Side-chain preferences of a minibinder against a Minwuia PqqD family protein

A phenylalanine projected from one of the target's strands into the middle of the site, flanked by acidic residues and adjoined by a hydrophobic groove between helices. The target was a PqqD family protein from Minwuia, or possibly one domain of it, and the binder was a 90-residue minibinder. Every structure and every conclusion about binding came from computational prediction, and none was measured.

Target sequence: MSGLRRAEGVVESEMEGDLFLVRPADGEIYHLDRMAAAVWNLLAEPMSRAEVLAIFREAFPEVGPERIAADLDAALDEMLRDGLLEEA

Starting binder sequence: QRLFRIKRFRAGRLSLELIEKKEEEVLEELEKNGEEEKREEVEKKMERAEEKIKNAKTPLDEGAAKAHLIVLIMKAAGIDDFDVSAFLVQ

Co-folded model of the target and the binder:
């Protein structure tokens, strides 16, 4: 039921294949590596945590599913804490 | 490490002097290790990032370009987990 979405006002800046998210209100700049950027890209539309997890497990079968779950949860929590994502 | 890495930079506190010092150290290490092809590739990317810093029209654009240069430098050094405080103005 609860979904995740991109926070309002976050500006994207892509430079030489690197994704930076900018919060103009406080001047914070966040670099996202390829995996974190993929999370952000998926959330161009709202999506539940379970949906995001399922996509990553399917896309990266060479990575252990428990590791994906733990690291993704930590990343989503961090992005929520930093104001990059919001819960619906 | 972590599969999903996110690193925070404060746009107005990044020191170009500290960044350029690290850039020189990393380029010298690549040369010392005989990684000339990698050195040339990285140097071109760093030059483009430096041009963006020089041509930035706002402090936020300047900060983002500086953050990009740091990421390029640290990737070239093989360092994925670093403390941004090493690049902050005191």
């Amino acid at each position: 039921m609860s979904g995740l979405r991109r926070a309002e006002g976050v500006v994207e800046s892509e430079m030489e294949g690197d994704l930076f998210l900018v919060r103009p209100a406080d001047g914070e700049i966040y670099h996202l590596d390829r995996m974190a950027a993929a999370v952000w890209n998926l959330l161009a539309e709202p999506m539940s945590r379970a949906e995001v997890l399922a996509i990553f497990r399917e896309a990266f079968p060479e990575v252990g599913p428990e590791r994906i779950a733990a690291d993704l949860d930590a990343a989503l929590d961090e992005m929520l804490r930093d104001g990059l994502l919001e819960e619906a | 490490q972590r599969l999903f890495r996110i690193k925070r930079f404060r746009a107005g506190r990044l020191s170009l002097e500290l960044i350029e010092k690290k850039e020189e150290e990393v380029l010298e290490e690549l040369e010392k290790n005989g990684e000339e092809e990698k050195r040339e590739e990285v140097e071109k990317k760093m030059e483009r990032a430096e041009e963006k810093i020089k041509n930035a029209k706002t402090p936020l654009d300047e900060g983002a370009a500086k953050a990009h240069l740091i990421v390029l430098i640290m990737k070239a050094a093989g360092i994925d987990d670093f403390d941004v405080s090493a690049f902050l103005v005191q």

The binder's third helix covered that phenylalanine, the target's Phe20. Its N-terminal loop lay in the groove, and its first strand paired with the target's Ile29 and His31. Each mutant was made from, and compared with, the best design so far, termed the parent. Below, replaced residues belong to the binder and the residues they contact belong to the target.

The first mutant changed lysine 75 to tyrosine in the third helix, where the lysine formed a salt bridge with Asp18. It was expected to bind far more weakly than the parent. The tyrosine found no stable partner, suggesting that this acidic edge favored a positive charge.

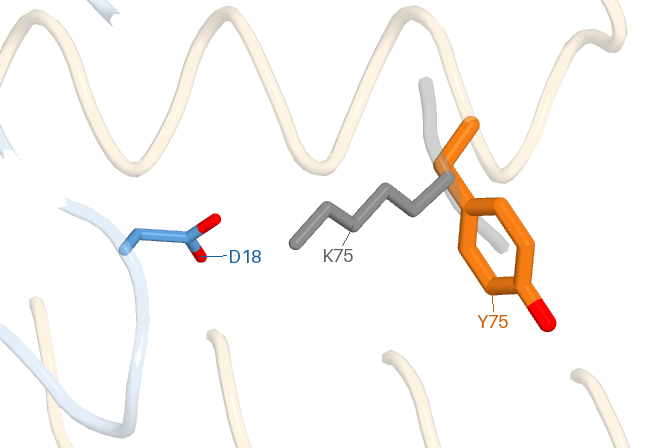
Lysine 75 to tyrosine beside Asp18, with the old side chain gray, the new one orange and target residues blue. These views use one predicted model apiece and draw its polar contacts as dashes; a bond that most other predictions lack is treated as absent in the text.

Phenylalanine 4 to isoleucine was paired with valine 71 to alanine. The phenylalanine filled the groove among Met35, Ala36, Val39, Phe56, Asp71, Leu72 and Ala75, while the valine rested on Phe20 and His31. The predicted hold was looser than the parent's. Isoleucine fell short of Val39, and alanine traded its predecessor's partners for Asp18, so either reduction in size could have cost packing.

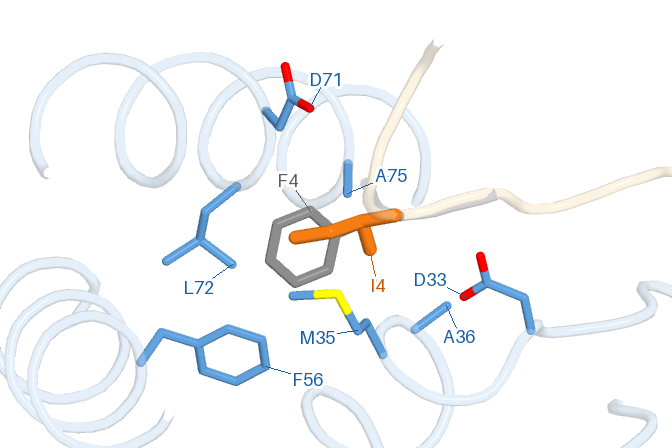
Phenylalanine 4 to isoleucine among Met35, Ala36, Phe56 and Leu72.

Leucine 3 to tyrosine came with phenylalanine 9 to tyrosine. The leucine lay against Arg67, Ile68 and Asp71, and the phenylalanine's backbone paired with Ile29. Predicted binding was judged equivalent, and the parent was retained. Tyr3 exchanged Ile68 for Met35 and Val63, Tyr9 added His31, and both kept their backbone hydrogen bonds, apparently accommodating the new rings without net benefit.

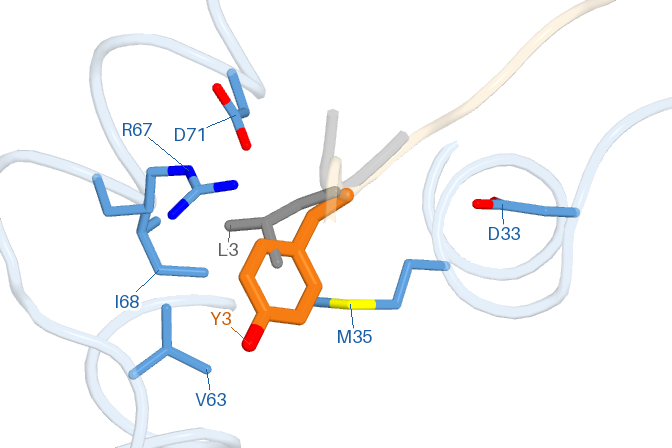
Leucine 3 to tyrosine near Met35, Val63, Arg67 and Asp71.

Isoleucine 6 to valine was combined with glycine 63 to leucine. The isoleucine, in the first strand, contacted Tyr30, Leu32, Ala36, Glu78 and Met79, whereas the glycine only grazed Ile29. Modelled binding dropped. Valine retained just Tyr30 and Leu32, and although leucine reached Ile29, the binder's Ala11 lost its contacts with Gly27 and Ile29. An underfilled pocket or a crowded strand edge could have been responsible.

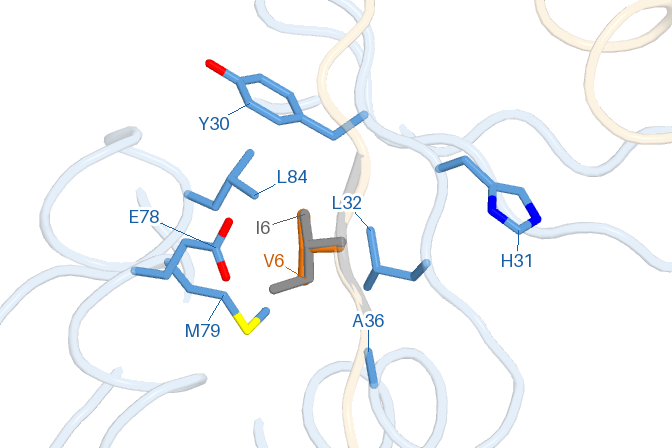
Isoleucine 6 to valine among Tyr30, Leu32, Ala36, Glu78 and Met79.

Alanine 64 to leucine altered a third-helix residue that scarcely reached Met15 and Ile29. This mutant was expected to bind more tightly, and it became the parent. Leucine spread across Ser13, Met15, Phe20, Val22 and Ile29, probably burying a largely hydrophobic patch that a methyl group had left uncovered.

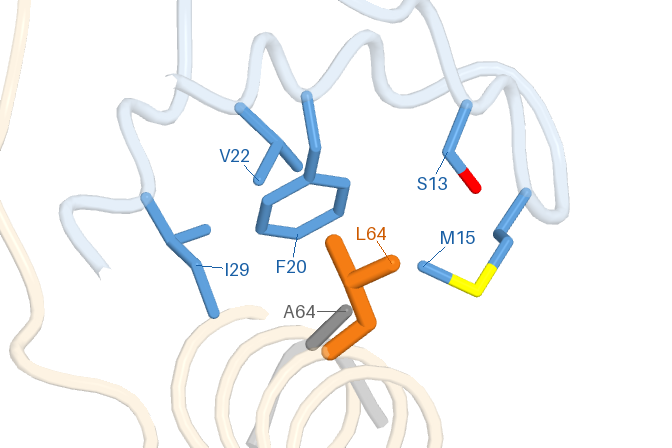
Alanine 64 to leucine facing Ser13, Met15, Phe20, Val22 and Ile29.

Arginine 10 to asparagine accompanied histidine 68 to isoleucine. The arginine brushed Glu28, while the histidine lay on Met15, Glu16 and Phe20 and hydrogen-bonded to the Met15 backbone. The computed hold was neither firmer nor looser, so the parent stood. Asparagine remained marginal, and isoleucine kept Met15 and Phe20, suggesting that the histidine's hydrogen bond was dispensable.

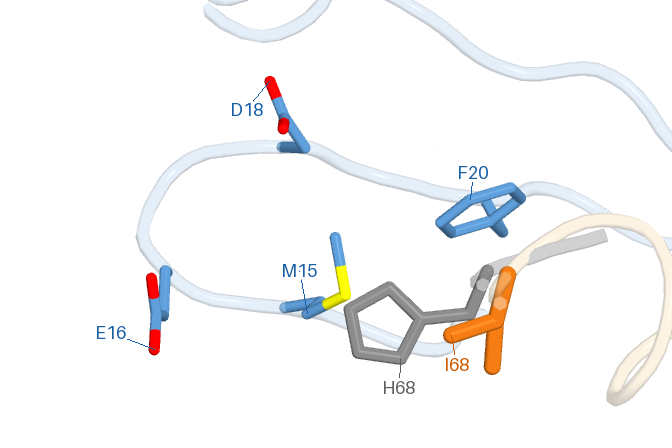
Histidine 68 to isoleucine near Met15, Glu16 and Phe20.

Arginine 8 to tryptophan was made with leucine 64 to valine. The arginine formed a salt bridge with Glu28 and leaned on Tyr30, and the leucine covered the patch around Phe20. Predicted binding was judged worse than the parent's. Tryptophan kept both partners but offered Glu28 only a neutral hydrogen bond, while valine lost Ser13 and Val22. Both changes plausibly contributed.

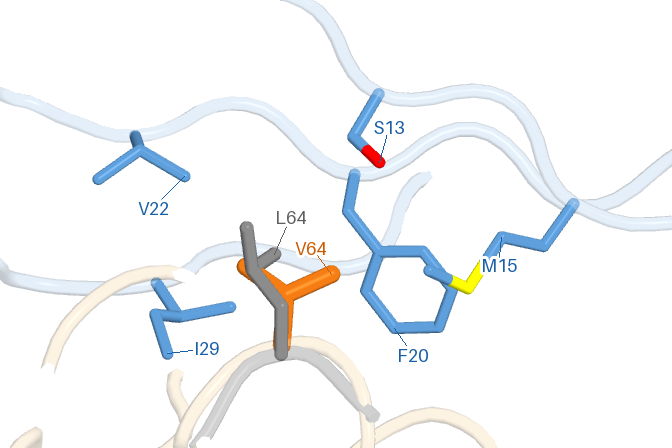
Leucine 64 to valine beside Ser13, Met15, Phe20, Val22 and Ile29.

Phenylalanine 4 to histidine replaced the ring seated between Met35, Phe56 and Leu72. Modelled binding fell steeply. The binder shifted, leaving the histidine with only a glancing contact to Asp33, and the binder's Gln1 and Leu3 lost their backbone hydrogen bonds. The smaller, more polar ring was presumably a poor occupant for a hydrophobic groove that anchored the whole loop.

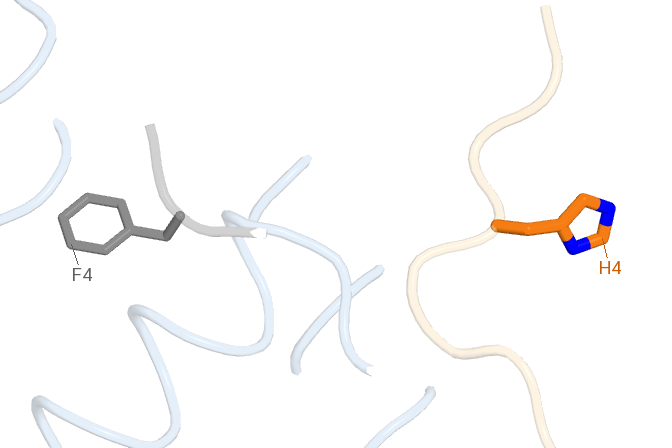
Phenylalanine 4 to histidine, with the old binder laid onto the new pose and no target residue near enough to draw.

Arginine 8 to glutamate was joined by leucine 60 to arginine. The arginine paired with Glu28, and the leucine, in the third helix, sat on Val22 and Ile29. Far weaker binding was expected, and the mutant could not be placed reliably on the target. Its contacts were therefore unknown, although an acid facing Glu28 and a charge on a hydrophobic surface were both plausible liabilities.

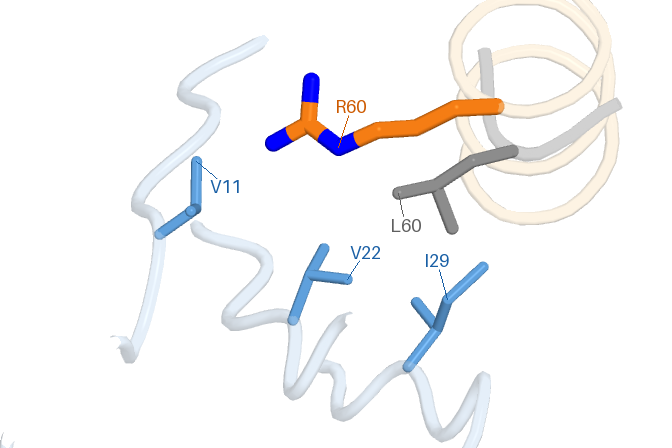
Leucine 60 to arginine near Val11, Val22 and Ile29, with the mutant laid onto the earlier design's pose.

Lysine 7 to tyrosine was tested with leucine 64 to alanine. The lysine bonded to His31 through its backbone, and the leucine spanned Met15, Phe20, Val22 and their neighbors. The predicted hold was much looser than the parent's. Tyrosine preserved the backbone pairing, but alanine barely reached Ile29. Reopening the patch probably explained part of the loss, though a cost from the tyrosine could not be excluded.

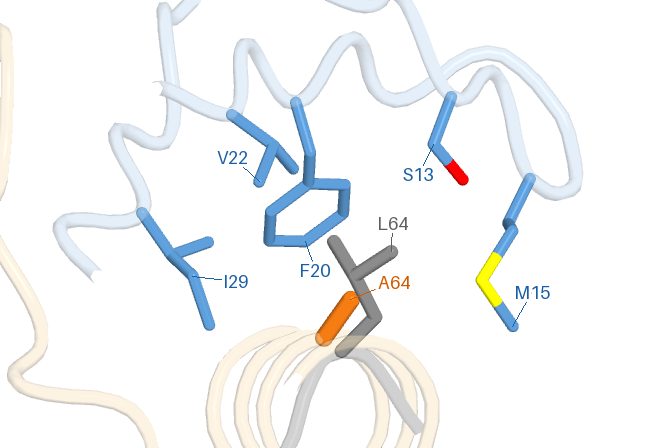
Leucine 64 to alanine opposite Met15, Phe20, Val22 and Ile29.

Arginine 8 to leucine changed, on its own, the residue that contacted Glu28 and Tyr30. Computed binding was judged worse. Leucine still lay against both but could not form the salt bridge. Together with the tryptophan and glutamate mutants, this suggested that the arginine's charge mattered beyond its bulk.

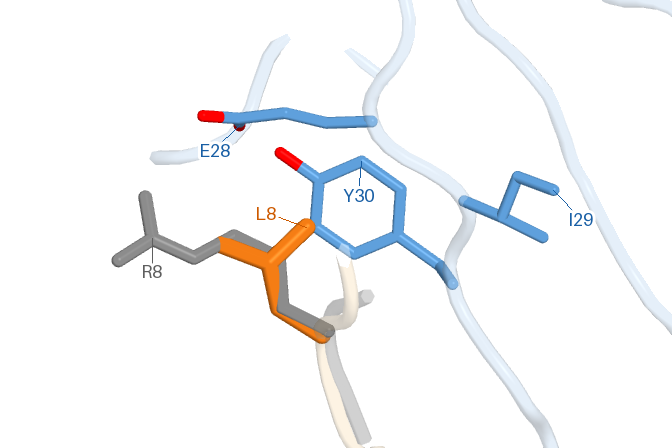
Arginine 8 to leucine beside Glu28 and Tyr30.

Phenylalanine 4 to tyrosine came with arginine 5 to lysine. The phenylalanine occupied the groove, and the arginine held Asp33 through backbone hydrogen bonds and a salt bridge. Modelled binding held steady, leaving the parent in place. Tyrosine reproduced all the groove contacts, consistent with a preference for a six-membered aromatic ring. Lysine kept the backbone bonds but lost the salt bridge, at no evident cost.

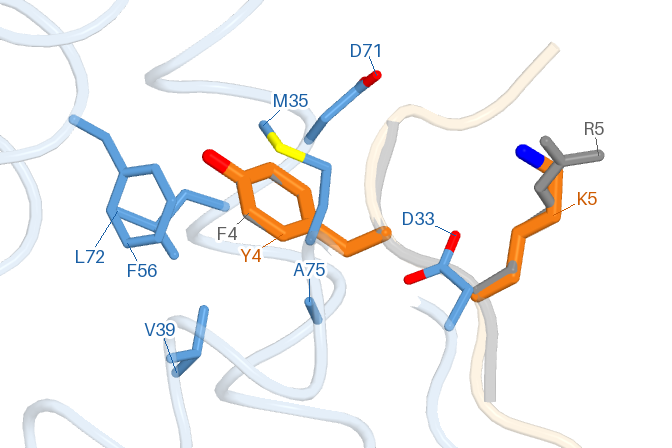
Phenylalanine 4 to tyrosine and arginine 5 to lysine near Asp33, Met35, Val39 and Phe56.

Phenylalanine 9 to glycine was combined with lysine 52 to leucine. The phenylalanine paired with Ile29 and rested on His31, while the lysine, in the second helix, just reached Met15. The mutant was expected to bind much more weakly. Glycine kept the backbone bond but lost His31, leucine made no lasting contact, and the binder's Lys75 approached the target's like-charged Arg34. A more flexible strand may have unsettled the interface, but the replacements were not separated.

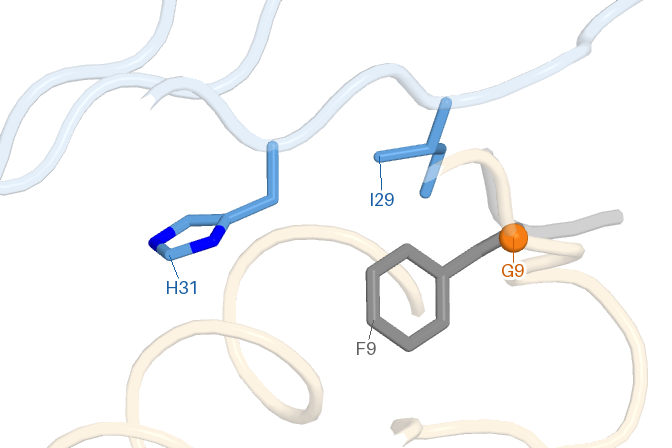
Phenylalanine 9 to glycine beside Ile29 and His31.

Arginine 5 to threonine accompanied histidine 68 to lysine. The arginine engaged Asp33, and the histidine contacted Met15, Glu16 and Phe20. The predicted hold was firmer, and this mutant became the parent, carrying both replacements along with Leu64. Threonine kept the backbone bonds and exchanged the salt bridge for a side-chain hydrogen bond to Asp33. Lysine lay across Met15 and Phe20 and hydrogen-bonded to Ser13. Either new polar contact might have helped.

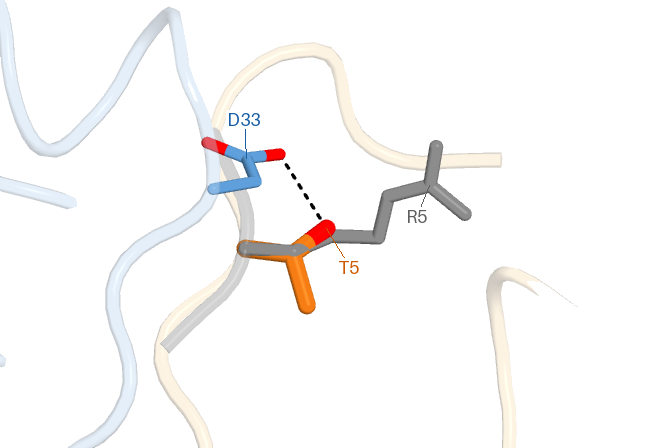
Arginine 5 to threonine beside Asp33.

Glutamate 43 to lysine was paired with lysine 68 to histidine. The glutamate, in the second helix, had no persistent partner, whereas the lysine touched Ser13, Met15 and Phe20. Predicted binding was judged worse than the parent's. Lys43 likewise found no partner, and histidine kept the same contacts, so these residues' interactions did not explain the decline. Elsewhere, the binder's Leu60 lost Pro24 and Gly27.

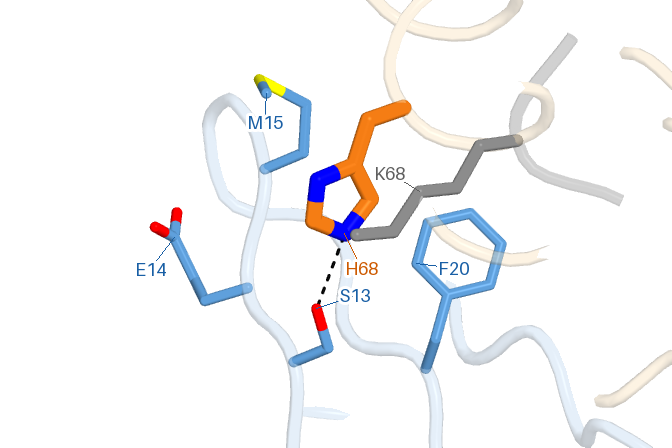
Lysine 68 to histidine near Ser13, Met15 and Phe20.

Glutamine 1 to asparagine was also combined with lysine 68 to histidine. The glutamine's backbone bonded to Arg67, and the lysine reached Ser13 across Met15 and Phe20. Modelled binding dropped. Asparagine kept its bond, histidine switched from Ser13 to the Met15 backbone and Glu16, and the binder's Leu60 again lost Pro24 and Gly27. The shared reversion suggested that lysine suited this acidic region better, although neither mutant isolated it.

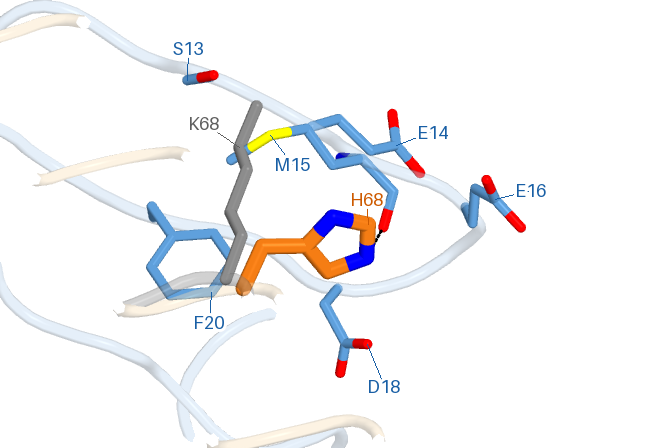
Lysine 68 to histidine among Ser13, Met15, Glu16 and Phe20.

Arginine 10 to glutamine was made with glutamine 90 to asparagine. The arginine skimmed Glu28, and the C-terminal glutamine had no steady partner. This mutant was expected to bind about as tightly as the parent, which was kept. Neither new side chain gained a contact, consistent with both positions being peripheral.

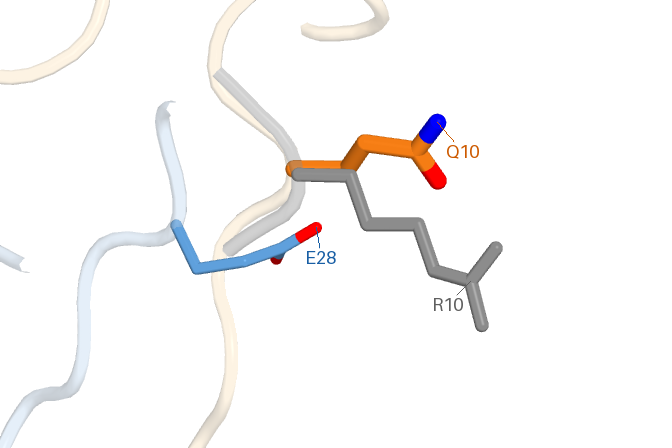
Arginine 10 to glutamine near Glu28.

The best design overall carried arginine 5 to threonine, alanine 64 to leucine and histidine 68 to lysine. It had a confidently modelled interface and was predicted to bind far better than the starting design.

Final binder sequence: QRLFTIKRFRAGRLSLELIEKKEEEVLEELEKNGEEEKREEVEKKMERAEEKIKNAKTPLDEGLAKAKLIVLIMKAAGIDDFDVSAFLVQ

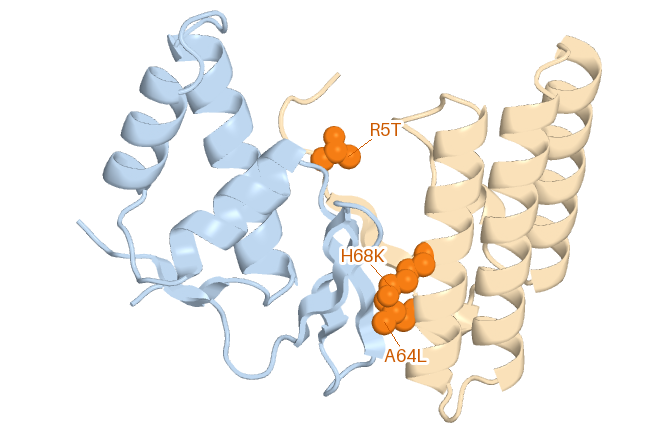
The final complex, with the target pale blue, the binder pale orange and side chains that differ from the start as orange spheres.

The predictions favored a binder that filled the target's hydrophobic surfaces and complemented the acids around them. In the helical groove, this meant phenylalanine or tyrosine at binder position 4, with isoleucine at 6 reaching Met79. Over the target's Phe20, Val22 and Ile29, it meant leucine at 64, supported by the binder's Leu60 and Val71. Backbone pairing at positions 5, 7 and 9 linked these regions, with an aromatic side chain retained at 9. Arginine at 8 and lysine at 75 were favored opposite the target's Glu28 and Asp18, as was the combination of threonine at 5 and lysine at 68, while positions 3, 10 and 90 appeared tolerant. The predictions argued against histidine at 4, leucine at 8 and tyrosine at 75. From paired replacements, they also cautioned against smaller side chains at the hydrophobic contacts, glycine in the strand, an acid at 8 and a charge at 60.